# Nanobody design against a DUF2442 domain-containing protein

Target, a DUF2442 domain-containing protein from Spirochaetia: MIQVIQVLPQDNYDVVIYFNNGVIKKYNVGHLVGKGVFKVLEDKKFYRENCTVLNHTLAWTLDGSYDPEHCIDLDPLVLYQEGVVIQDPLEVRA

Starting nanobody binder, numbered sequentially: QVQLVESGGGLVQPGRSLRLSCAASGYDISRYIMAWYRQAPGKQRELVASIINFGRTNYADSVKGRFTISRDNGKNTVYLQMNSLKPEDTAVYYCNVVTFDYWGQGTQVTVSS

The two are predicted to dock like this:
């Protein structure tokens, strides 16, 4: 079962996503911003600071409670299928 | 409100060890990528080590094999064990929650005879 274990939002609405199988992908959520429940992501501070893992996937806590029933979350299979494989951006190379 | 407090720095001789601590409050560090950076005088701040959920770690080449990042989620604290210290490790060391760009005040490490 594919699950997200860590996320790292970046300034351009790219989100770095660490999956439980060790794969790291980048997925841009910019196409969602401003639409329906994703309207709150227009606030860059909210986008960056409320981004977390809930329900084993990329999510945003709506009220800072981290309650899995009070969040916006994405389908982890869509993230896995549509994300682009990348190297860990925190990997430091010589 | 988020606070990060680094401690454990000091003046030590080359070859000795130090253990830095970063105590966090206001946030549960288990949800976030935690990192140690350092900044020597006149240099840019550089990433030293990072740790994500389930213990995946990354290190700068200059510290691999000498430094170990770890965390204790029960104490909401991140550590940097620094062994075999060299003069070039002299810097202010900062703890950081990568997602938020929140920084502690830093702790000075000086490695000198």
């Amino acid at each position: 079962m594919i699950q997200v274990i860590q996320v790292l939002p970046q300034d351009n609405y790219d989100v770095v996503i660490y999956f439980n199988n060790g794969v790291i992908k980048k997925y841009n959520v910019g196409h969602l911003v401003g639409k329906g429940v994703f309207k709150v992501l227009e606030d860059k501070k909210f986008y960056r600071e409320n981004c977390t893992v809930l329900n084993h996937t990329l999510a945003w806590t709506l009220d800072g409670s981290y309650d899995p029933e009070h969040c916006i979350d994405l389908d982890p299979l869509v993230l896995y299928q549509e994300g682009v494989v990348i190297q860990d951006p925190l990997e430091v190379r010589a | 409100q988020v606070q990060l407090v680094e401690s454990g720095g000091g003046l030590v001789q080359p070859g000795r060890s130090l253990r830095l601590s970063c105590a966090a409050s206001g946030y549960d560090i288990s949800r976030y990528i935690m990192a140690w950076y350092r900044q020597a005088p006149g240099k840019q701040r550089e990433l030293v080590a990072s740790i994500i959920n389930f213990g995946r770690t990354n290190y700068a080449d200059s510290v691999k094999g000498r430094f170990t990042i770890s965390r204790d989620n029960g104490k909401n604290t991140v550590y940097l064990q620094m062994n075999s210290l060299k003069p070039e490790d002299t810097a202010v060391y900062y703890c950081n929650v990568v997602t938020f760009d929140y920084w502690g005040q830093g702790t000075q490490v000086t490695v000198s005879s």

All structures and binding changes here are computed predictions, not experimental observations.

## The CDR loops around target Q6 and Y66

Step 1. Should I expect Y27H, R31N and F54W to boost binding? Binder Y27 has no steady contact, R31 packs on target Y66 and hydrogen-bonds through its backbone to target Q6, and F54 rests on target I5.

Prediction: No, expect a steep decline. H27 grazes target Y66 and W54 still covers target I5. N31 keeps the backbone bond but leaves target Y66, while binder I52 loses target Y18. That lost packing may contribute.

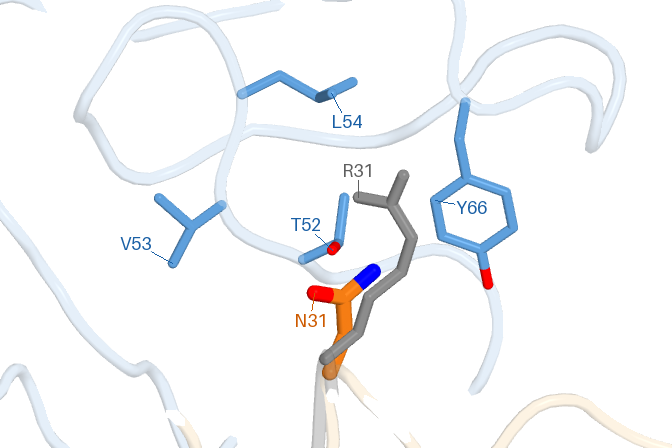
R31N near target T52 and Y66, with the old side chain gray, the new one orange and target residues blue. Throughout, dashed lines are the polar contacts of just the one model drawn; the text goes by what most predictions agree on, which may be fewer bonds.

Step 2. Do R31Y, I52Y and T99I leave binding unchanged? Binder R31 touches target Q6 and Y66, and I52 target Q6 and Y18. T99 packs on target P9 and makes a backbone hydrogen bond to target R48.

Prediction: No, binding drops sharply. No reliable bound arrangement emerges. Tyrosine may be too bulky at 52.

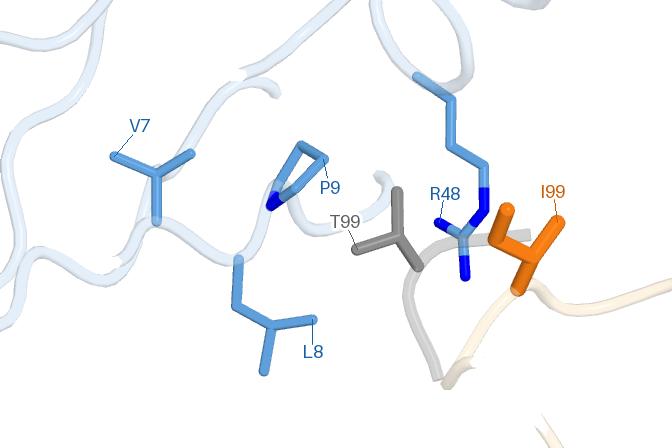
T99I laid onto the earlier design's pose, near target P9 and R48.

## The hydrophobic patch and its rim

Step 3. What's the verdict on I33A, Y59T and F100V? Binder I33 packs against target Q6, L8, Y18 and L90, Y59 brushes target V92, and F100 lies on target E49.

Prediction: Favourable: binding improves, making this the best design so far. A33 only grazes target Q6 and L8, T59 has no steady contact, and V100 stays on target E49. Binder Y32 gains packing on target Y66 and a hydrogen bond to the target E49 backbone, perhaps offsetting the thinner packing at 33. No single mutation can take the credit.

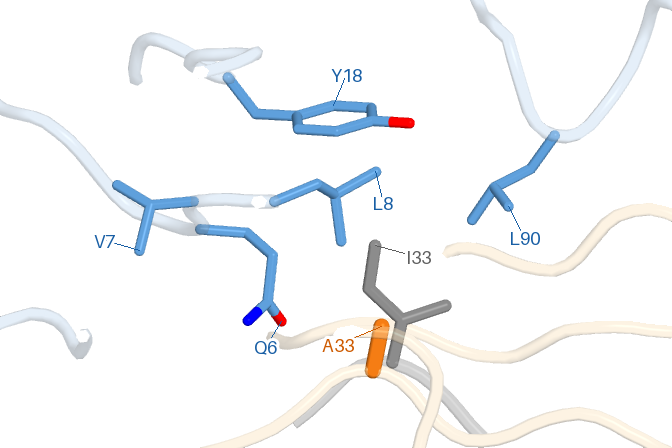
I33A beside target Q6, L8, Y18 and L90.

Step 4. What is the expected affinity change for A33I, N53S and N58K? Binder A33 grazes target Q6 and L8. N53 hydrogen-bonds to the target I5 backbone and, through its own backbone, to target Q6. N58 hydrogen-bonds to target D88 and packs on target L90 and E91.

Prediction: A large decrease, so the step 3 design stays. The placement is too uncertain to read contacts, though serine may be too short to replace asparagine at 53.

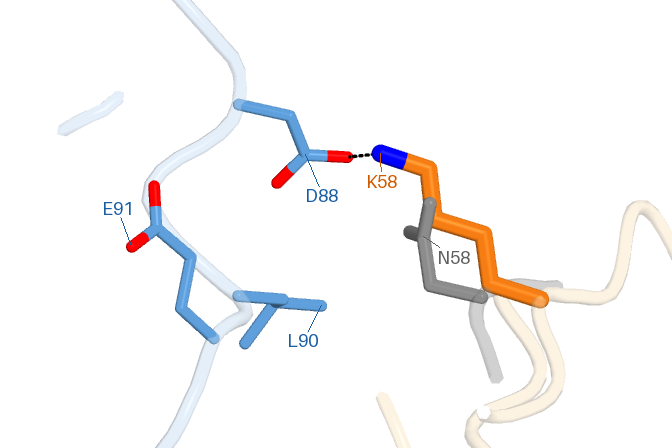
N58K near target D88, L90 and E91.

Step 5. Do Y27W, Y32F and N53S leave the binder binding better or worse than the best design so far? Binder Y27 and Y32 hydrogen-bond to the target E49 backbone, Y32 also bonds to and packs on target Y66, and N53 links to target I5 and Q6.

Prediction: Much worse. W27 makes no steady contact, and F32, lacking a hydroxyl, only skims target Q6, C51 and Y66. S53 bonds to target Q6 but misses target I5. New hydrogen bonds from binder S50 and D61 apparently do not compensate.

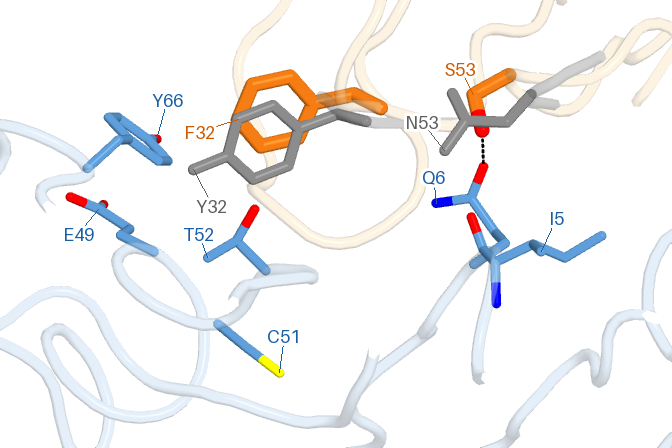
Y32F and N53S among target I5, Q6, E49 and Y66.

Step 6. Does the A33I, N58K and V100F variant lose affinity? Binder A33 grazes target Q6 and L8, N58 meets target D88, L90 and E91, and V100 touches target E49.

Prediction: No, it gains affinity and becomes the best design so far. I33 again packs on target Q6, L8, Y18 and L90, F100 spans target R48 and E49, and K58 forms salt bridges with target D88 and E91. Fuller packing and complementary charge plausibly outweigh binder Y32's lost hydrogen bonds. Step 4 shares A33I and N58K, so its decline probably reflects S53, the lack of F100, or both.

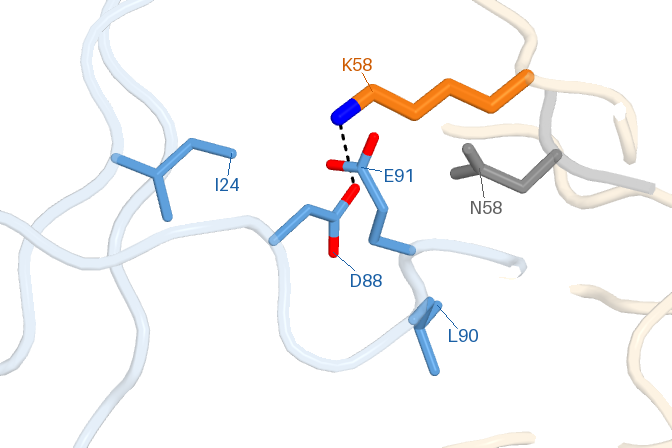
N58K beside target D88, L90 and E91.

## CDR1 and CDR2 along the target strands

Step 7. Should I expect S30R, Y32H and F54I to boost binding? Binder S30 has no steady contact, Y32 now just brushes target Q6, E49 and Y66, and F54 packs on target I5.

Prediction: No, expect a large decline, leaving the step 6 design in place. The model cannot settle on a complex. Isoleucine may cover target I5 less well than a flat ring.

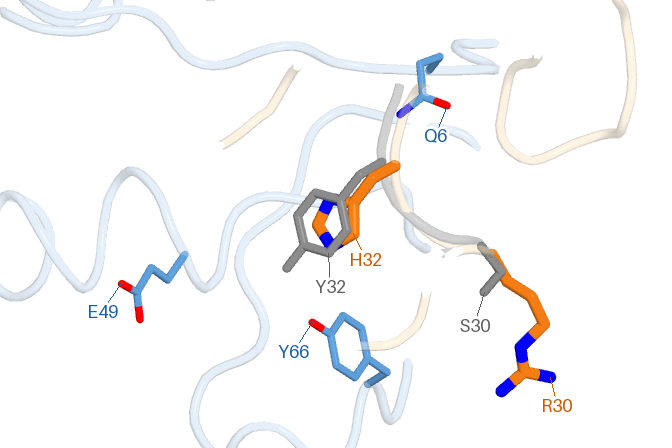
Y32H and S30R near target Q6, E49 and Y66.

Step 8. Do I33L, S50M and T99K leave binding unchanged? Binder I33 sits against target Q6, L8, Y18 and L90, S50 grazes target L90, and T99 packs on target P9.

Prediction: No, binding falls a long way. The docking is uncertain. Leucine branches differently from isoleucine and may fit poorly, while target R48 could repel K99.

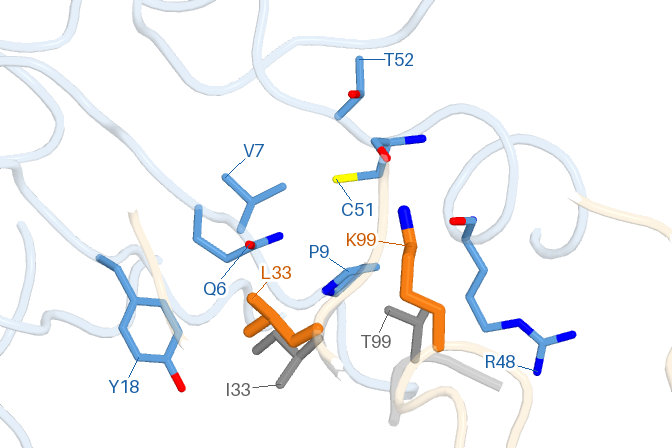
T99K and I33L laid onto the earlier design's pose, near target Q6, P9, Y18 and R48.

Step 9. What's the verdict on Y27S, S50N and F100L? Binder Y27 hydrogen-bonds to target E49, S50 brushes target L90, and F100 covers target R48 and E49.

Prediction: Unfavourable, with much weaker binding. No dependable structure results, but removing both rings near target E49 could loosen this edge.

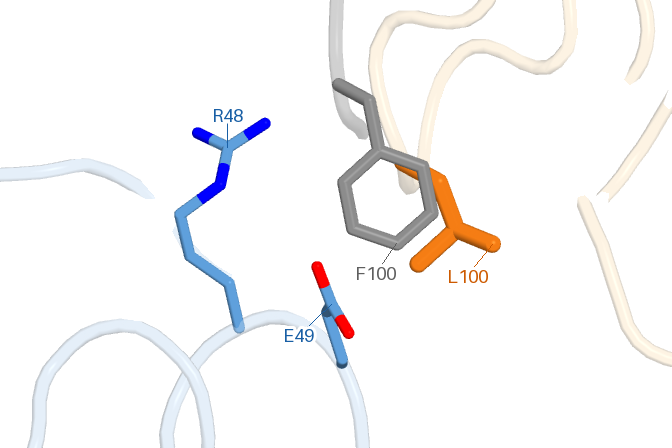
F100L beside target R48 and E49.

Step 10. What is the expected affinity change for I29V, S30K and I52L? Binder I29 and S30 have no steady contacts, while I52 packs on target Q6 and Y18.

Prediction: A large decrease. V29 and K30 remain off the target, and L52 keeps target Q6 but loses Y18. Binder R31 loses its hydrogen bonds to target Q6 and T52, although binder Y37 gains one to the target L90 backbone. Isoleucine's shape may matter, or the CDR1 mutations may shift that loop.

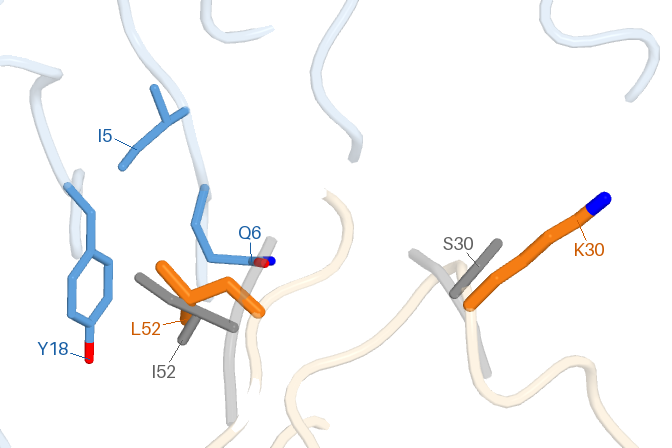
I52L and S30K near target I5, Q6 and Y18.

## CDR3 and the polar contacts across the interface

Step 11. Does the S50G, T99W and F100L variant hold the target more or less tightly than the best design so far? Binder S50 skims target L90, T99 rests on target P9, and F100 on target R48 and E49.

Prediction: Far less tightly. The binder finds no convincing position. Tryptophan may crowd target P9, and F100L recurs from step 9, though never in isolation.

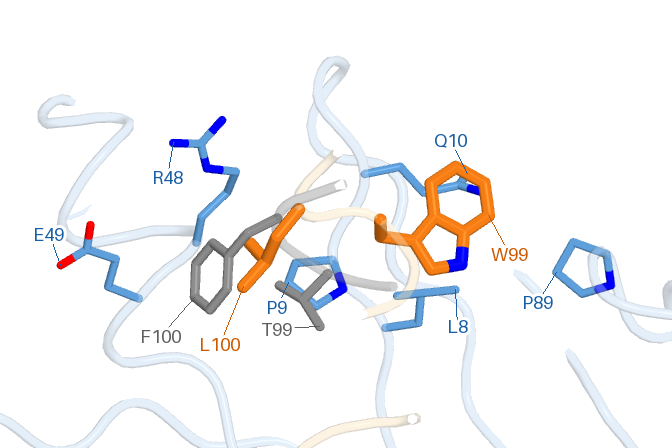
T99W and F100L laid onto the earlier design's pose, near target P9, R48 and E49.

Step 12. Does the R31I, N53L and T59Y variant lose affinity? Binder R31 hydrogen-bonds to target Q6 and T52 and packs on target Y66. N53 bonds to target I5 and Q6, and T59 has no steady contact.

Prediction: Yes, much affinity is lost. The new contacts are unresolved, but neither isoleucine nor leucine can offer side-chain hydrogen bonds, a plausible cost at 31 and 53.

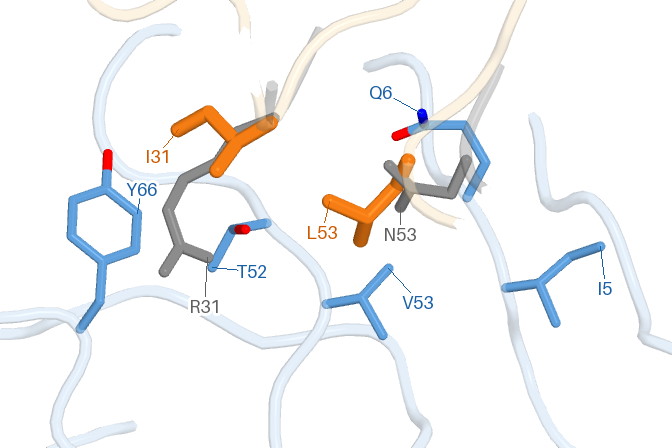
R31I and N53L near target I5, Q6, T52 and Y66.

Step 13. Should I expect I33R, S50Y and F100W to boost binding? Binder I33 packs on target Q6, L8, Y18 and L90, S50 grazes target L90, and F100 lies across target R48 and E49.

Prediction: No, expect a major decline. No trustworthy complex forms. Arginine would bring charge into a largely hydrophobic patch, and the larger rings may add crowding.

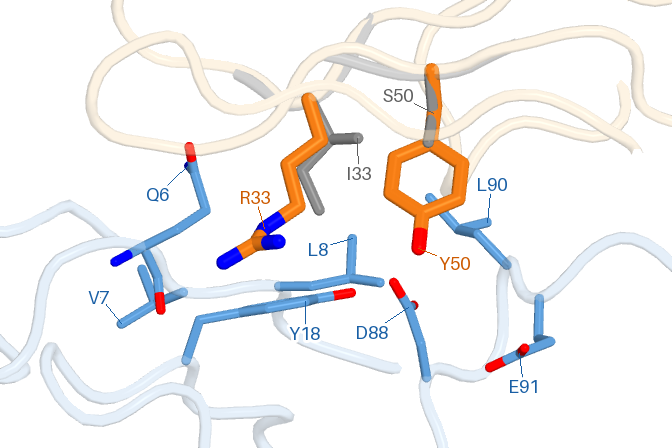
I33R and S50Y laid onto the earlier design's pose, near target L8, Y18 and L90.

## CDR contacts around target I5, Y18 and T52

Step 14. Do R31T, N53S and T99L leave binding unchanged? Binder R31 contacts target Q6, T52 and Y66, N53 target I5 and Q6, and T99 target P9.

Prediction: No, binding goes down steeply. The arrangement is uncertain. Threonine and serine stay polar but may lack the necessary reach.

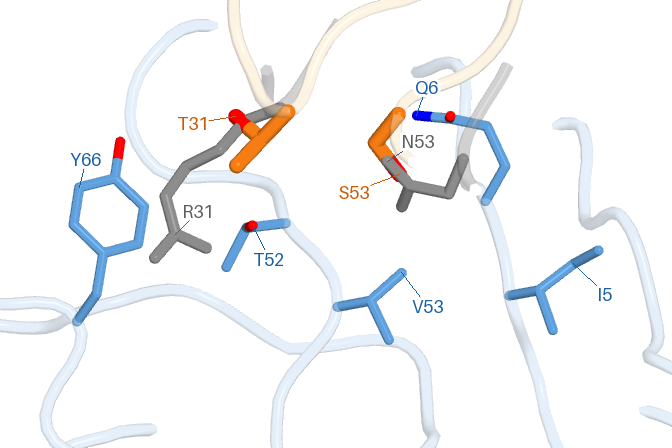
R31T and N53S laid onto the earlier design's pose, near target I5, Q6, T52 and Y66.

Step 15. What's the verdict on R31Y, I52L and F54V? Binder R31 meets target Q6, T52 and Y66, I52 packs on target Q6 and Y18, and F54 on target I5.

Prediction: Strongly unfavourable. The model cannot place the binder reliably. L52 may miss target Y18, as in step 10, and valine offers target I5 less surface.

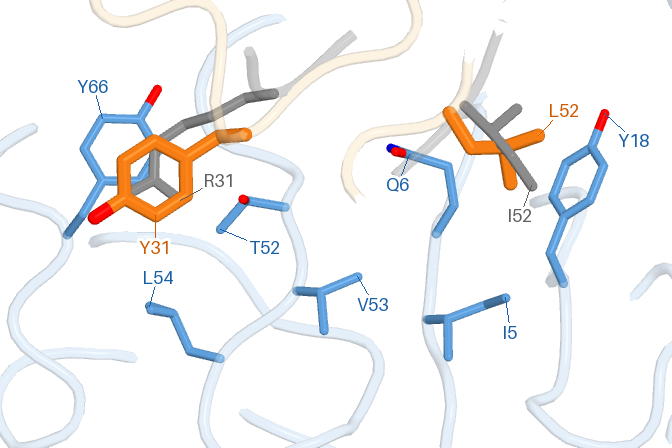
R31Y and I52L near target Q6, Y18, T52 and Y66.

Step 16. What is the expected affinity change for R31F, I52T and F100P? Binder R31 touches target Q6, T52 and Y66, I52 target Q6 and Y18, and F100 target R48 and E49.

Prediction: A large decrease, with no well-defined complex. Threonine may underfill position 52 and proline may distort CDR3, but their effects cannot be separated from R31F.

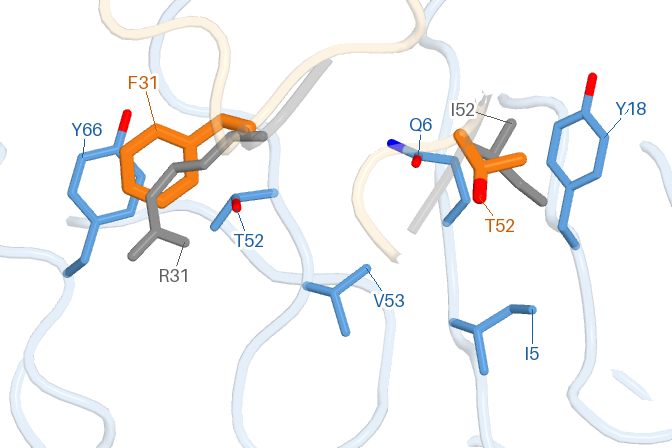
R31F and I52T laid onto the earlier design's pose, near target Q6, Y18, T52 and Y66.

## What this target wants from a binder

The overall best is the step 6 design, which differs from the start only by N58K and Y59T. It is predicted to bind better than the start, with moderate confidence in its interface.

Final sequence: QVQLVESGGGLVQPGRSLRLSCAASGYDISRYIMAWYRQAPGKQRELVASIINFGRTKTADSVKGRFTISRDNGKNTVYLQMNSLKPEDTAVYYCNVVTFDYWGQGTQVTVSS

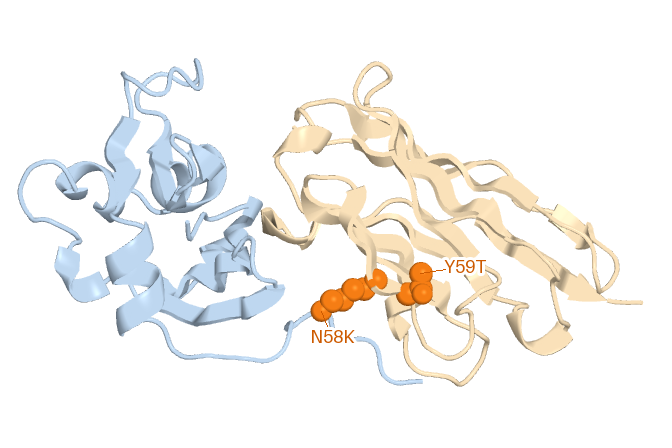
The final complex, target pale blue and binder pale orange, with side chains that differ from the start as orange spheres.

The predictions favor a hydrophobic center: binder I33 and I52 against target Q6 and Y18, with I33 also reaching target L8 and L90, supported by binder L47 and V98 on target L90. Alanine at 33 appears in one improved design, so that position has some latitude.

Around this center, they favor long or polar binder side chains with matching partners: K58 by acidic target D88 and E91, N53 at the target I5 backbone, R31 by target T52 and Y66, and Y27 at target E49. Binder F54 covers target I5, compact T99 meets target P9, and F100 spans target R48 and E49.

They argue against replacing binder R31, I52 or N53, putting charge at 33, or enlarging 50 and 99. Because every step combines mutations, these preferences for individual positions remain inferences.